Antibody variants against a Geobacter isomerase

The target is N-(5'-phosphoribosyl)anthranilate isomerase from Geobacter metallireducens: MVRVKICGITSLEDALMAVEAGADALGFVFHEDSPRHVPPEQATGIIAGLPPFVQTVGLFVNRPIAYVNETAARCRIDLVQLHGDEPPEFCAAVERRVIKAFRVQDITSLDPIKHYRVAAHLLDAYSPKAYGGTGLTFNWDIAAAAKEFGPVILAGGLTPDNIREAVEAVNPYAVDVSGGVESAPGRKDAAKVREFIRRAKA

The starting antibody Fv, numbered sequentially along each chain: VH: QVQLQESGPGLVKPSETLSLTCTVSGFSLSTSELHWVRQAPGKGLEWLGVIDGAKFKFYNTPFTSRLTISVDTSKNQFSLKLSSVTAADTAVYYCARLGKASKIHWGQGTLVTVSS VL: EIVLTQSPDFQSVTPKEKVTITCRASQSVDWAVHWYQQKPDQSPKLLIKHADELESGIPSRFSGSGSGTDFTLTINSLEAEDAATYYCQQYFDYPQTFGQGTKLEIK

Modelled complex:
């Protein structure tokens, strides 16, 4: 049974709804340029209201290590997701378990992954529909190949409509969704979240 | 116990390369960042760049074409090279260590004068 | 690049009085600010880390506050040895940057 991470949580209401729907992890975006950004003080309040068996993941992009570690400690974040160009040794300096994100563009996108010693590799397999949709299948095949390097979290363009196909094609440890289950940037649609999780775990 | 000591020539001619070392002891290089900061006479502090044990580097934007920061772990030494110097590069140069739990230690600084 | 603007640039102060120095960031830096004291011909000395956390060995008359864009260093009951230049520094983003400094002198 695949695990599900709902990313881009900005309110306690959406957090609790996602947990009730069966989310295994919640993502909090600490990157101000993101429309899903949540201030760390607000994330702290949301996390304090969560039941104990849901994982909390803080997402950072190319921030100094001192900021990453201090923010994770203050917010009581369980895992750190590094979504930028952070090198392998940066991951070792993080005082939490690390998820390292990679953008999948072609098979060579996997070359850097072997140098990382992290808890999971998150693969952003988004594919523009340049050739009638065959790009989605191609990038999912590449993401599936990444499983030889450890647990894979599949991300990028996932929706209730495509999640079943994605899970069957990749068989990942987990899936990650943000915009595909929203009513607006930073606000989750409860029906979409429930449907996504139900179909992912079917 | 933690010690940082900058060293290098006190005088550098214009257009030449300024070269400094920071000799360190009392901490693990693998869990530390080393920052270079300078201060022109009578002026404020200016951050130059950082290197860590993994050789991750970031240079302040005005210096990206002239600055090289490196580490030699066998000698416990960090190095700074600044090419094509002018009188504007006259400053006290500091190395500073950032360790776990945000512990910060500064060297004593070394004055470098750029003059003909 | 994140610009830190300190105020005032200079202040002449009387011993035993309260002194407040401000640092304003050009964008939010959360709590990612340190405060340093620098006396003539000395290296900077860390006073406050993470905006409000007093560094070990620093007298309790020093305190820090603020988050986001506005930060304050406070010296309660100023002593003569506090005559120095004070800098804020952000570590929220690369390149890291310092404020221009605030010089305190004793009347």
């Amino acid at each position: 049974m695949v695990r599900v991470k709902i990313c881009g949580i900005t309110s306690l209401e959406d957090a609790l709804m996602a947990v009730e729907a069966g989310a295994d992890a919640l993502g909090f975006v600490f990157h101000e340029d993101s429309p899903r950004h949540v201030p760390p003080e607000q994330a702290t309040g949301i996390i304090a209201g969560l039941p104990p068996f849901v994982q909390t993941v803080g997402l950072f992009v190319n921030r100094p290590i001192a900021y990453v570690n201090e923010t994770a400690a203050r917010c009581r974040i369980d895992l750190v997701q590094l979504h930028g160009d952070e090198p392998p040794e940066f991951c070792a300096a993080v005082e939490r378990r690390v998820i390292k994100a990679f953008r999948v563009q072609d098979i060579t996108s996997l070359d850097p992954i072997k140098h990382y010693r992290v808890a999971a590799h998150l693969l952003d397999a988004y594919s523009p529909k340049a050739y009638g949709g065959t790009g989605l299948t191609f990038n999912w095949d590449i993401a599936a190949a990444a499983k030889e390097f450890g647990p894979v979290i599949l991300a990028g363009g996932l929706t209730p409509d495509n999640i079943r196909e994605a899970v069957e094609a990749v068989n990942p440890y987990a899936v990650d969704v943000s915009g595909g289950v929203e009513s607006a940037p930073g606000r989750k649609d409860a029906a979409k979240v429930r449907e996504f999780i139900r179909r992912a775990k079917a | 116990q933690v010690q940082l000591q900058e060293s290098g020539p006190g005088l550098v001619k214009p257009s030449e390369t300024l070269s400094l070392t920071c000799t360190v002891s009392g901490f693990s290089l693998s869990t530390s960042e080393l920052h270079w900061v300078r201060q022109a006479p009578g002026k404020g502090l200016e951050w130059l760049g950082v290197i860590d044990g993994a050789k991750f580097k970031f240079y302040n934007t005005p210096f990206t074409s002239r600055l090289t920061i490196s580490v030699d772990t066998s000698k416990n030494q960090f190095s700074l090279k600044l090419s094509s110097v002018t009188a504007a590069d006259t400053a006290v140069y500091y190395c500073a260590r950032l360790g776990k739990a945000s512990k910060i230690h500064w060297g004593q600084g070394t004055l470098v004068t750029v003059s003909s | 690049e994140i610009v830190l603007t300190q105020s005032p640039d200079f202040q002449s102060v009387t011993p035993k009085e309260k002194v407040t120095i401000t640092c304003r960031a050009s964008q939010s830096v959360d709590w990612a600010v340190h405060w340093y004291q620098q006396k003539p011909d000395q290296s900077p000395k860390l006073l406050i880390k993470h905006a409000d956390e007093l560094e070990s060995g620093i007298p309790s008359r020093f305190s820090g506050s603020g988050s986001g864009t506005d930060f304050t260093l406070t010296i309660n009951s100023l002593e003569a040895e506090d005559a120095a230049t004070y800098y804020c520094q952000q570590y929220f983003d690369y390149p890291q940057t310092f404020g221009q400094g605030t010089k305190l002198e004793i009347k």

All structures here, and all gains or losses in binding, are computed predictions that no experiment has checked.

Q: What happens on changing light tryptophan 31 to phenylalanine in CDR-L1 and light glutamate 53 to arginine in CDR-L2?

A: The variant scores far above the start and becomes the running best. Light Phe31 keeps the tryptophan's contacts with target Pro40, Glu70, Thr71 and Arg74, and adds Tyr67. Light Glu53 sits near the like-charged target Glu70, whereas arginine forms a salt bridge with it, despite lying close to target Arg74. Both changes plausibly help, but this step cannot separate them.

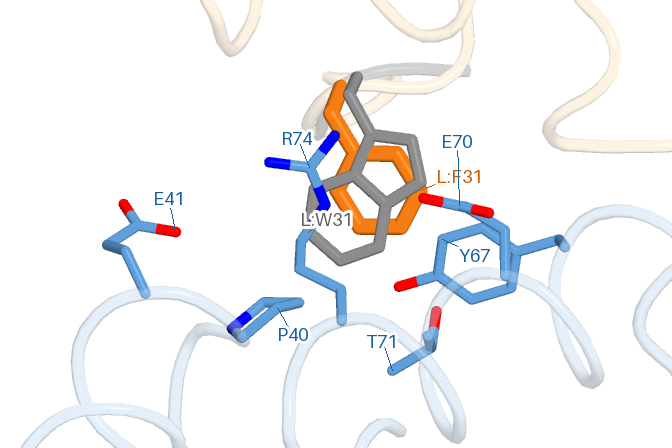
Light tryptophan 31 (gray) to phenylalanine (orange), with target residues including Pro40, Tyr67 and Arg74 in blue. The close-ups each come from a single predicted structure, whose polar contacts are dashed; a bond that most other predictions lack is treated as absent in the text.

Q: How does light phenylalanine 92 to tryptophan, in CDR-L3, fare?

A: It scores far below the running best. Light Phe92 rests against target Arg63 and Tyr67, while the tryptophan variant cannot be placed reliably on the target. The larger ring may not fit.

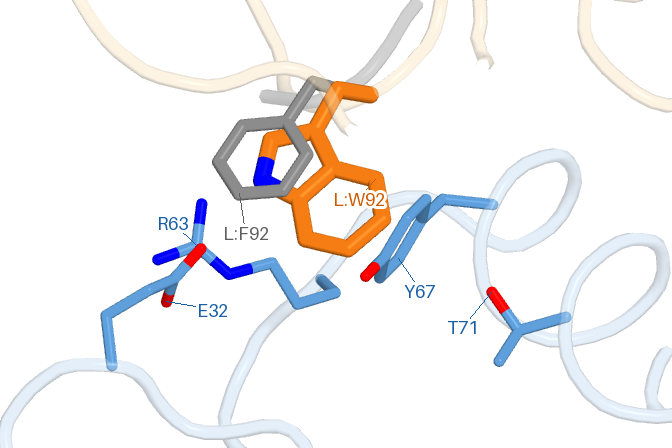
Light phenylalanine 92 to tryptophan, overlaid on the earlier pose near target Glu32, Arg63 and Tyr67.

Q: What about heavy phenylalanine 56 to arginine, in CDR-H2?

A: This change outperforms the running best in silico and is kept. The phenylalanine touches target Pro87, Glu89 and Phe90. Arginine retains only Pro87, which heavy Ala54 now also meets. A positive charge may suit the acidic surroundings, including target Glu86 and Glu89, although no salt bridge appears.

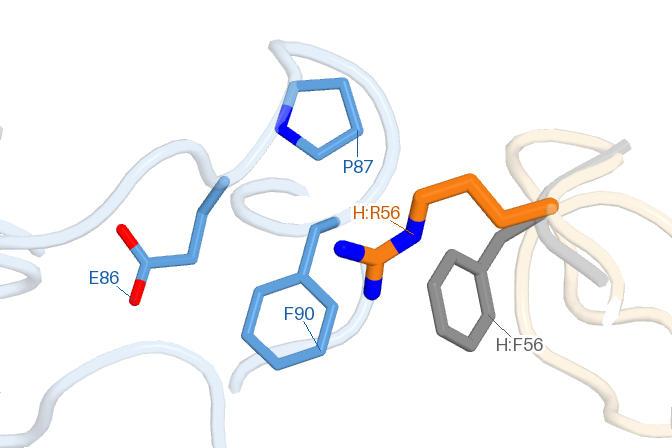
Heavy phenylalanine 56 to arginine near target Glu86, Pro87 and Phe90, with the old binder overlaid on the new pose.

Q: What comes of heavy glycine 53 to serine, in CDR-H2, with light phenylalanine 92 to isoleucine?

A: The pair scores above the running best, and both changes carry forward. Heavy Ser53 grazes target Glu89, as the glycine does, and also Ala93. Light Ile92 stays on target Tyr67 but gives up Glu32 and Arg63. Elsewhere, heavy Ala54 gains target Phe90, and light Asp30 is no longer close to target Glu32. Less repulsion between those acids may help, though neither change can be credited alone.

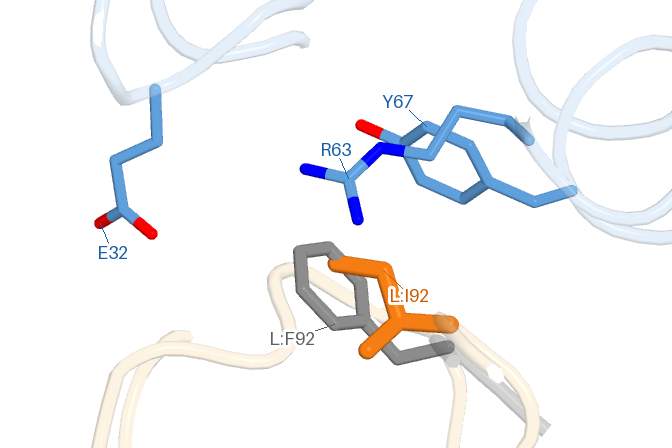
Light phenylalanine 92 to isoleucine, with target Glu32, Arg63 and Tyr67.

Q: Suppose the changes are heavy glutamate 33 to arginine, in CDR-H1, and light phenylalanine 31 to tyrosine?

A: The result falls far below the running best. Heavy Glu33 lies against target Ile65, and light Phe31 nestles between target Pro40 and the helix bearing Tyr67. The variant has no trustworthy pose, so contacts cannot show whether the reversed charge or the added hydroxyl is responsible.

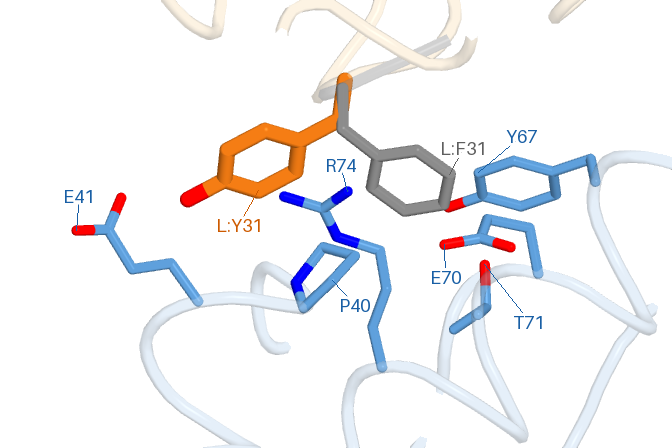
Light phenylalanine 31 to tyrosine, overlaid on the earlier pose among target Pro40, Tyr67, Thr71 and Arg74.

Q: How do heavy alanine 54 to tyrosine, in CDR-H2, and light alanine 32 to proline, in CDR-L1, perform?

A: Together they underperform the running best by a wide margin in silico. Heavy Ala54 sits against target Glu89 and Phe90, and light Ala32 just brushes target Tyr67. No dependable pose emerges for the variant. Tyrosine could crowd its site, or proline could distort its loop.

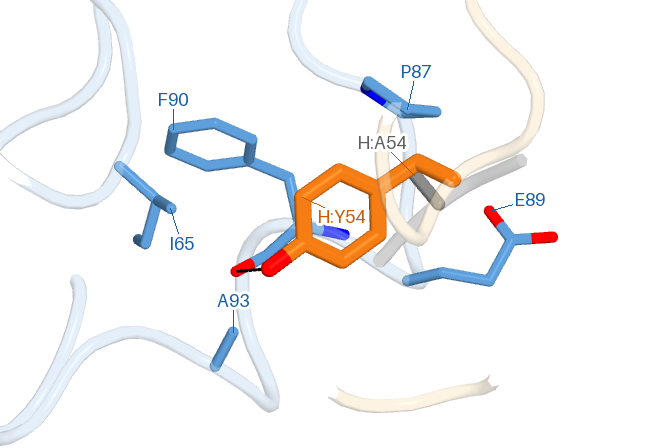
Heavy alanine 54 to tyrosine, with target Ile65, Glu89 and Phe90.

Q: What does heavy arginine 56 to tyrosine do?

A: It scores far below the running best. Tyrosine touches target Pro87 just as arginine does, but heavy Glu33 loses target Ile65. With phenylalanine also trailing arginine here, charge seems more useful than an aromatic ring.

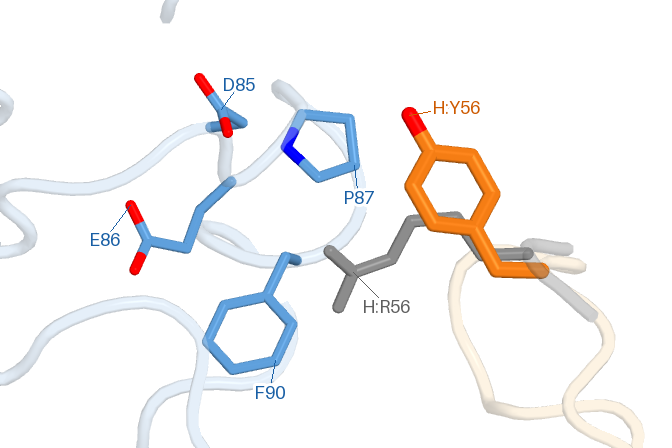
Heavy arginine 56 to tyrosine, with target Asp85, Glu86, Pro87 and Phe90.

Q: What follows from light isoleucine 92 to aspartate and light aspartate 93 to tyrosine, both in CDR-L3?

A: In silico, this step greatly underperforms the running best. The salt bridge to target Arg63 passes from light position 93 to Asp92, which still touches target Tyr67, while light Tyr93 leans on that arginine. Light Tyr91 loses target Tyr67, and light Asp30 is again near target Glu32. A relocated salt bridge apparently cannot offset lost packing and renewed repulsion.

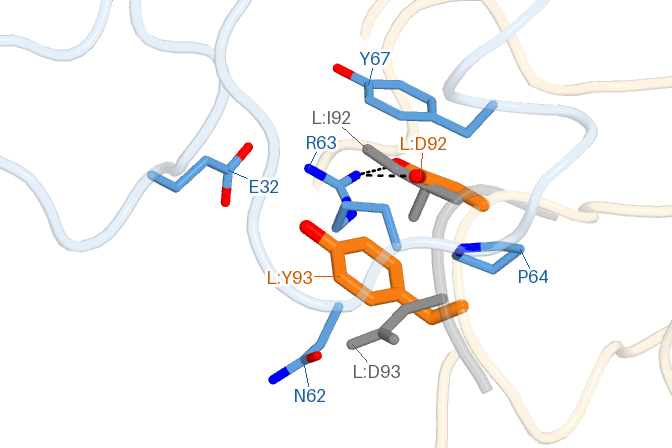
Light isoleucine 92 to aspartate and aspartate 93 to tyrosine, with target Glu32, Arg63 and Tyr67.

Q: And light phenylalanine 31 to serine with light arginine 53 to tryptophan?

A: The variant scores below the running best. Serine keeps no stable hold on the target, and light Trp53 trades the salt bridge with target Glu70 for packing against Ala73 and Arg74. In CDR-H3, heavy Leu98 settles on target Ala66 and heavy Ser102 hydrogen-bonds to target Glu70, which may cushion those losses.

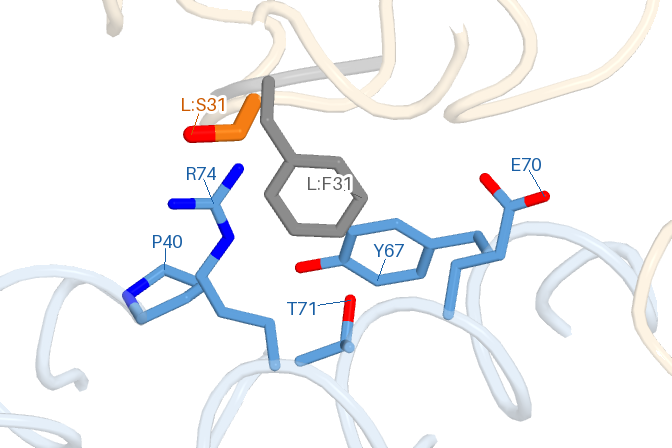
Light phenylalanine 31 to serine, with target Pro40, Tyr67, Glu70 and Arg74.

Q: Where does heavy arginine 56 to phenylalanine, with light phenylalanine 31 to tryptophan, rank?

A: Restoring these starting residues puts the score far below the running best. The changes replace the arginine on target Pro87 and the ring beside target Pro40 and Tyr67, and the new pose is too uncertain to interpret. The direction agrees with the earlier preference for heavy Arg56.

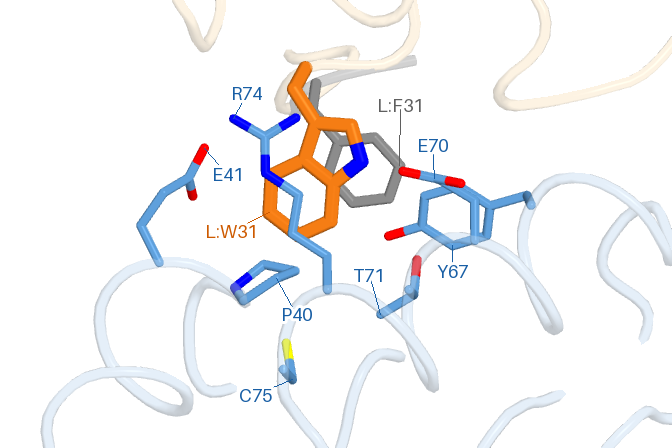
Light phenylalanine 31 to tryptophan, with target Pro40, Glu41, Tyr67 and Arg74.

Q: What is the effect of light tyrosine 91 to methionine and light tyrosine 94 to methionine, in CDR-L3?

A: The pair heavily underperforms the running best in silico. Light Met91 keeps target Ala66 but loses Tyr67, and light Met94 only skims target Pro64, where tyrosine packs. Heavy Glu33 also leaves target Ile65, and light His50 loses its hydrogen bond to target Glu70. Flexible methionine is probably a poor substitute for a flat ring at one or both sites.

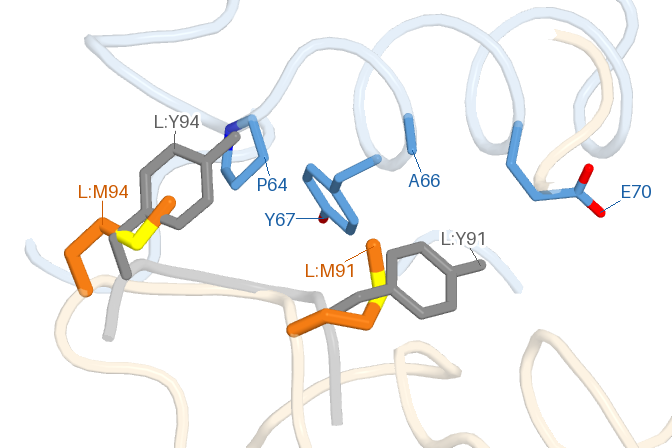
Light tyrosines 91 and 94 to methionine, with target Pro64, Ala66, Tyr67 and Glu70.

Q: How about heavy alanine 54 to lysine with light phenylalanine 31 to threonine?

A: This combination scores far below the running best and yields no reliable pose. Lysine may be too long where alanine meets target Glu89 and Phe90, or threonine too small to span target Pro40 and Tyr67 as the ring does.

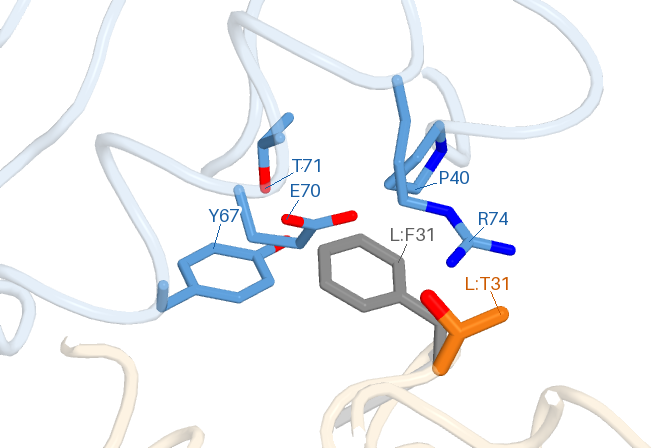
Light phenylalanine 31 to threonine, overlaid on the earlier pose near target Pro40, Tyr67 and Arg74.

Q: What does light phenylalanine 31 to tryptophan do alone?

A: It underperforms the running best in silico. Tryptophan keeps target Pro40 and Arg74 and picks up Glu41, but loses Tyr67, Glu70 and Thr71. This isolates a preference for phenylalanine, whose smaller ring seems to seat better against that helix.

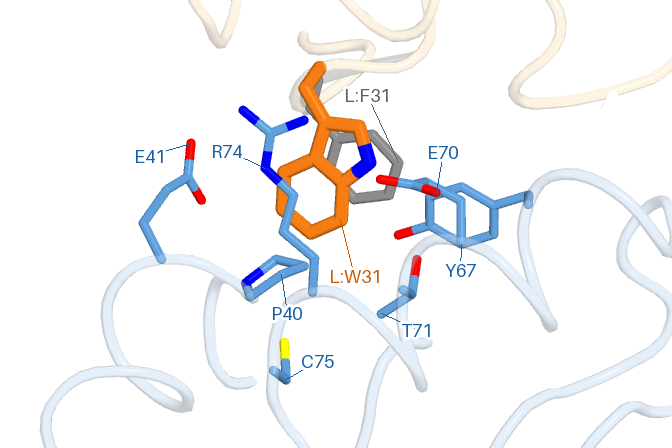
Light phenylalanine 31 to tryptophan, with target Pro40, Glu41, Tyr67, Glu70, Thr71 and Arg74.

Q: What happens with heavy arginine 56 to tyrosine and light arginine 53 to threonine?

A: The score lands far below the running best. Heavy Tyr56 still meets target Pro87, while light Thr53 loses the salt bridge to target Glu70 and hardly reaches Arg74. The tyrosine alone already causes a large drop, so the threonine's share is unclear.

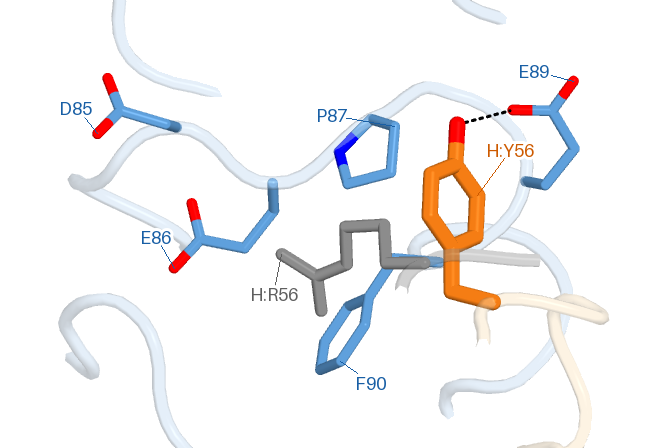
Heavy arginine 56 to tyrosine, with target Glu86, Pro87 and Glu89.

Q: How does heavy leucine 98 to phenylalanine, in CDR-H3, compare?

A: It scores about level with the running best and is not kept. Leucine makes only glancing contact with target Ala66, and phenylalanine finds no consistent partner, so this position probably contributes little.

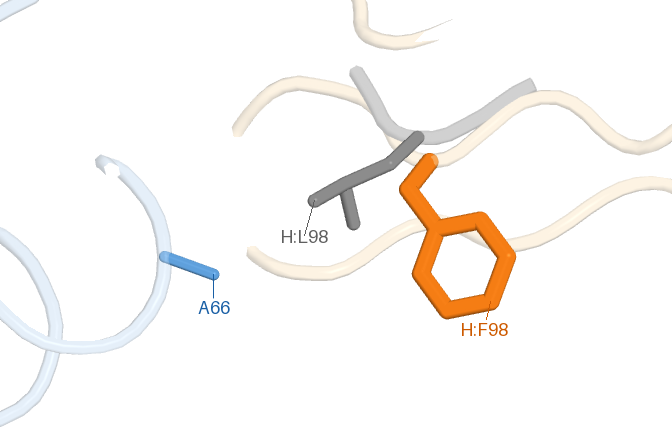
Heavy leucine 98 to phenylalanine, with target Ala66.

The best design overall carries heavy Ser53 and Arg56 with light Phe31, Arg53 and Ile92. It scores far above the start, and its interface is predicted with confidence.

Its sequence: VH: QVQLQESGPGLVKPSETLSLTCTVSGFSLSTSELHWVRQAPGKGLEWLGVIDSAKRKFYNTPFTSRLTISVDTSKNQFSLKLSSVTAADTAVYYCARLGKASKIHWGQGTLVTVSS VL: EIVLTQSPDFQSVTPKEKVTITCRASQSVDFAVHWYQQKPDQSPKLLIKHADRLESGIPSRFSGSGSGTDFTLTINSLEAEDAATYYCQQYIDYPQTFGQGTKLEIK

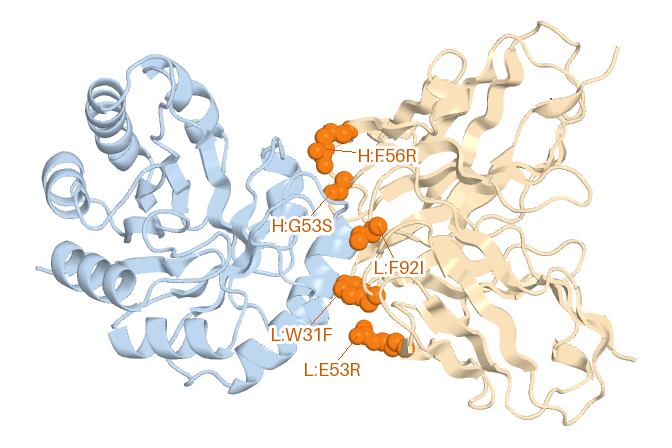
The whole final complex, with the target pale blue, the binder pale orange and side chains that differ from the start as orange spheres.

The predictions favor a light chain that covers the target around Tyr67 with well-sized side chains. Light position 31 does best with phenylalanine, and light Tyr91 and Tyr94 cover target Ala66, Tyr67 and Pro64. Light Ile92 also fits, though its gain is seen only alongside heavy Ser53. Complementary charges surround this patch: light Arg53, Asp52 and Asp93 pair with target Glu70, Arg74 and Arg63, respectively. Light Asp30 and His50 add hydrogen bonds to target Tyr67 and Glu70.

On the heavy chain, the predictions favor Arg56 beside the acidic target loop around Pro87. The best model also has small heavy Ala54 against target Glu89 and Phe90, heavy Glu33 on target Ile65, and a backbone hydrogen bond between heavy Ala101 and target Glu95.

The clearest things to avoid are tryptophan at light 31 or 92 and phenylalanine or tyrosine at heavy 56. Small polar residues at light 31, bulky ones at heavy 54, and the loss of light Arg53 or the CDR-L3 tyrosines also look unfavorable for predicted binding, though that evidence comes only from paired changes.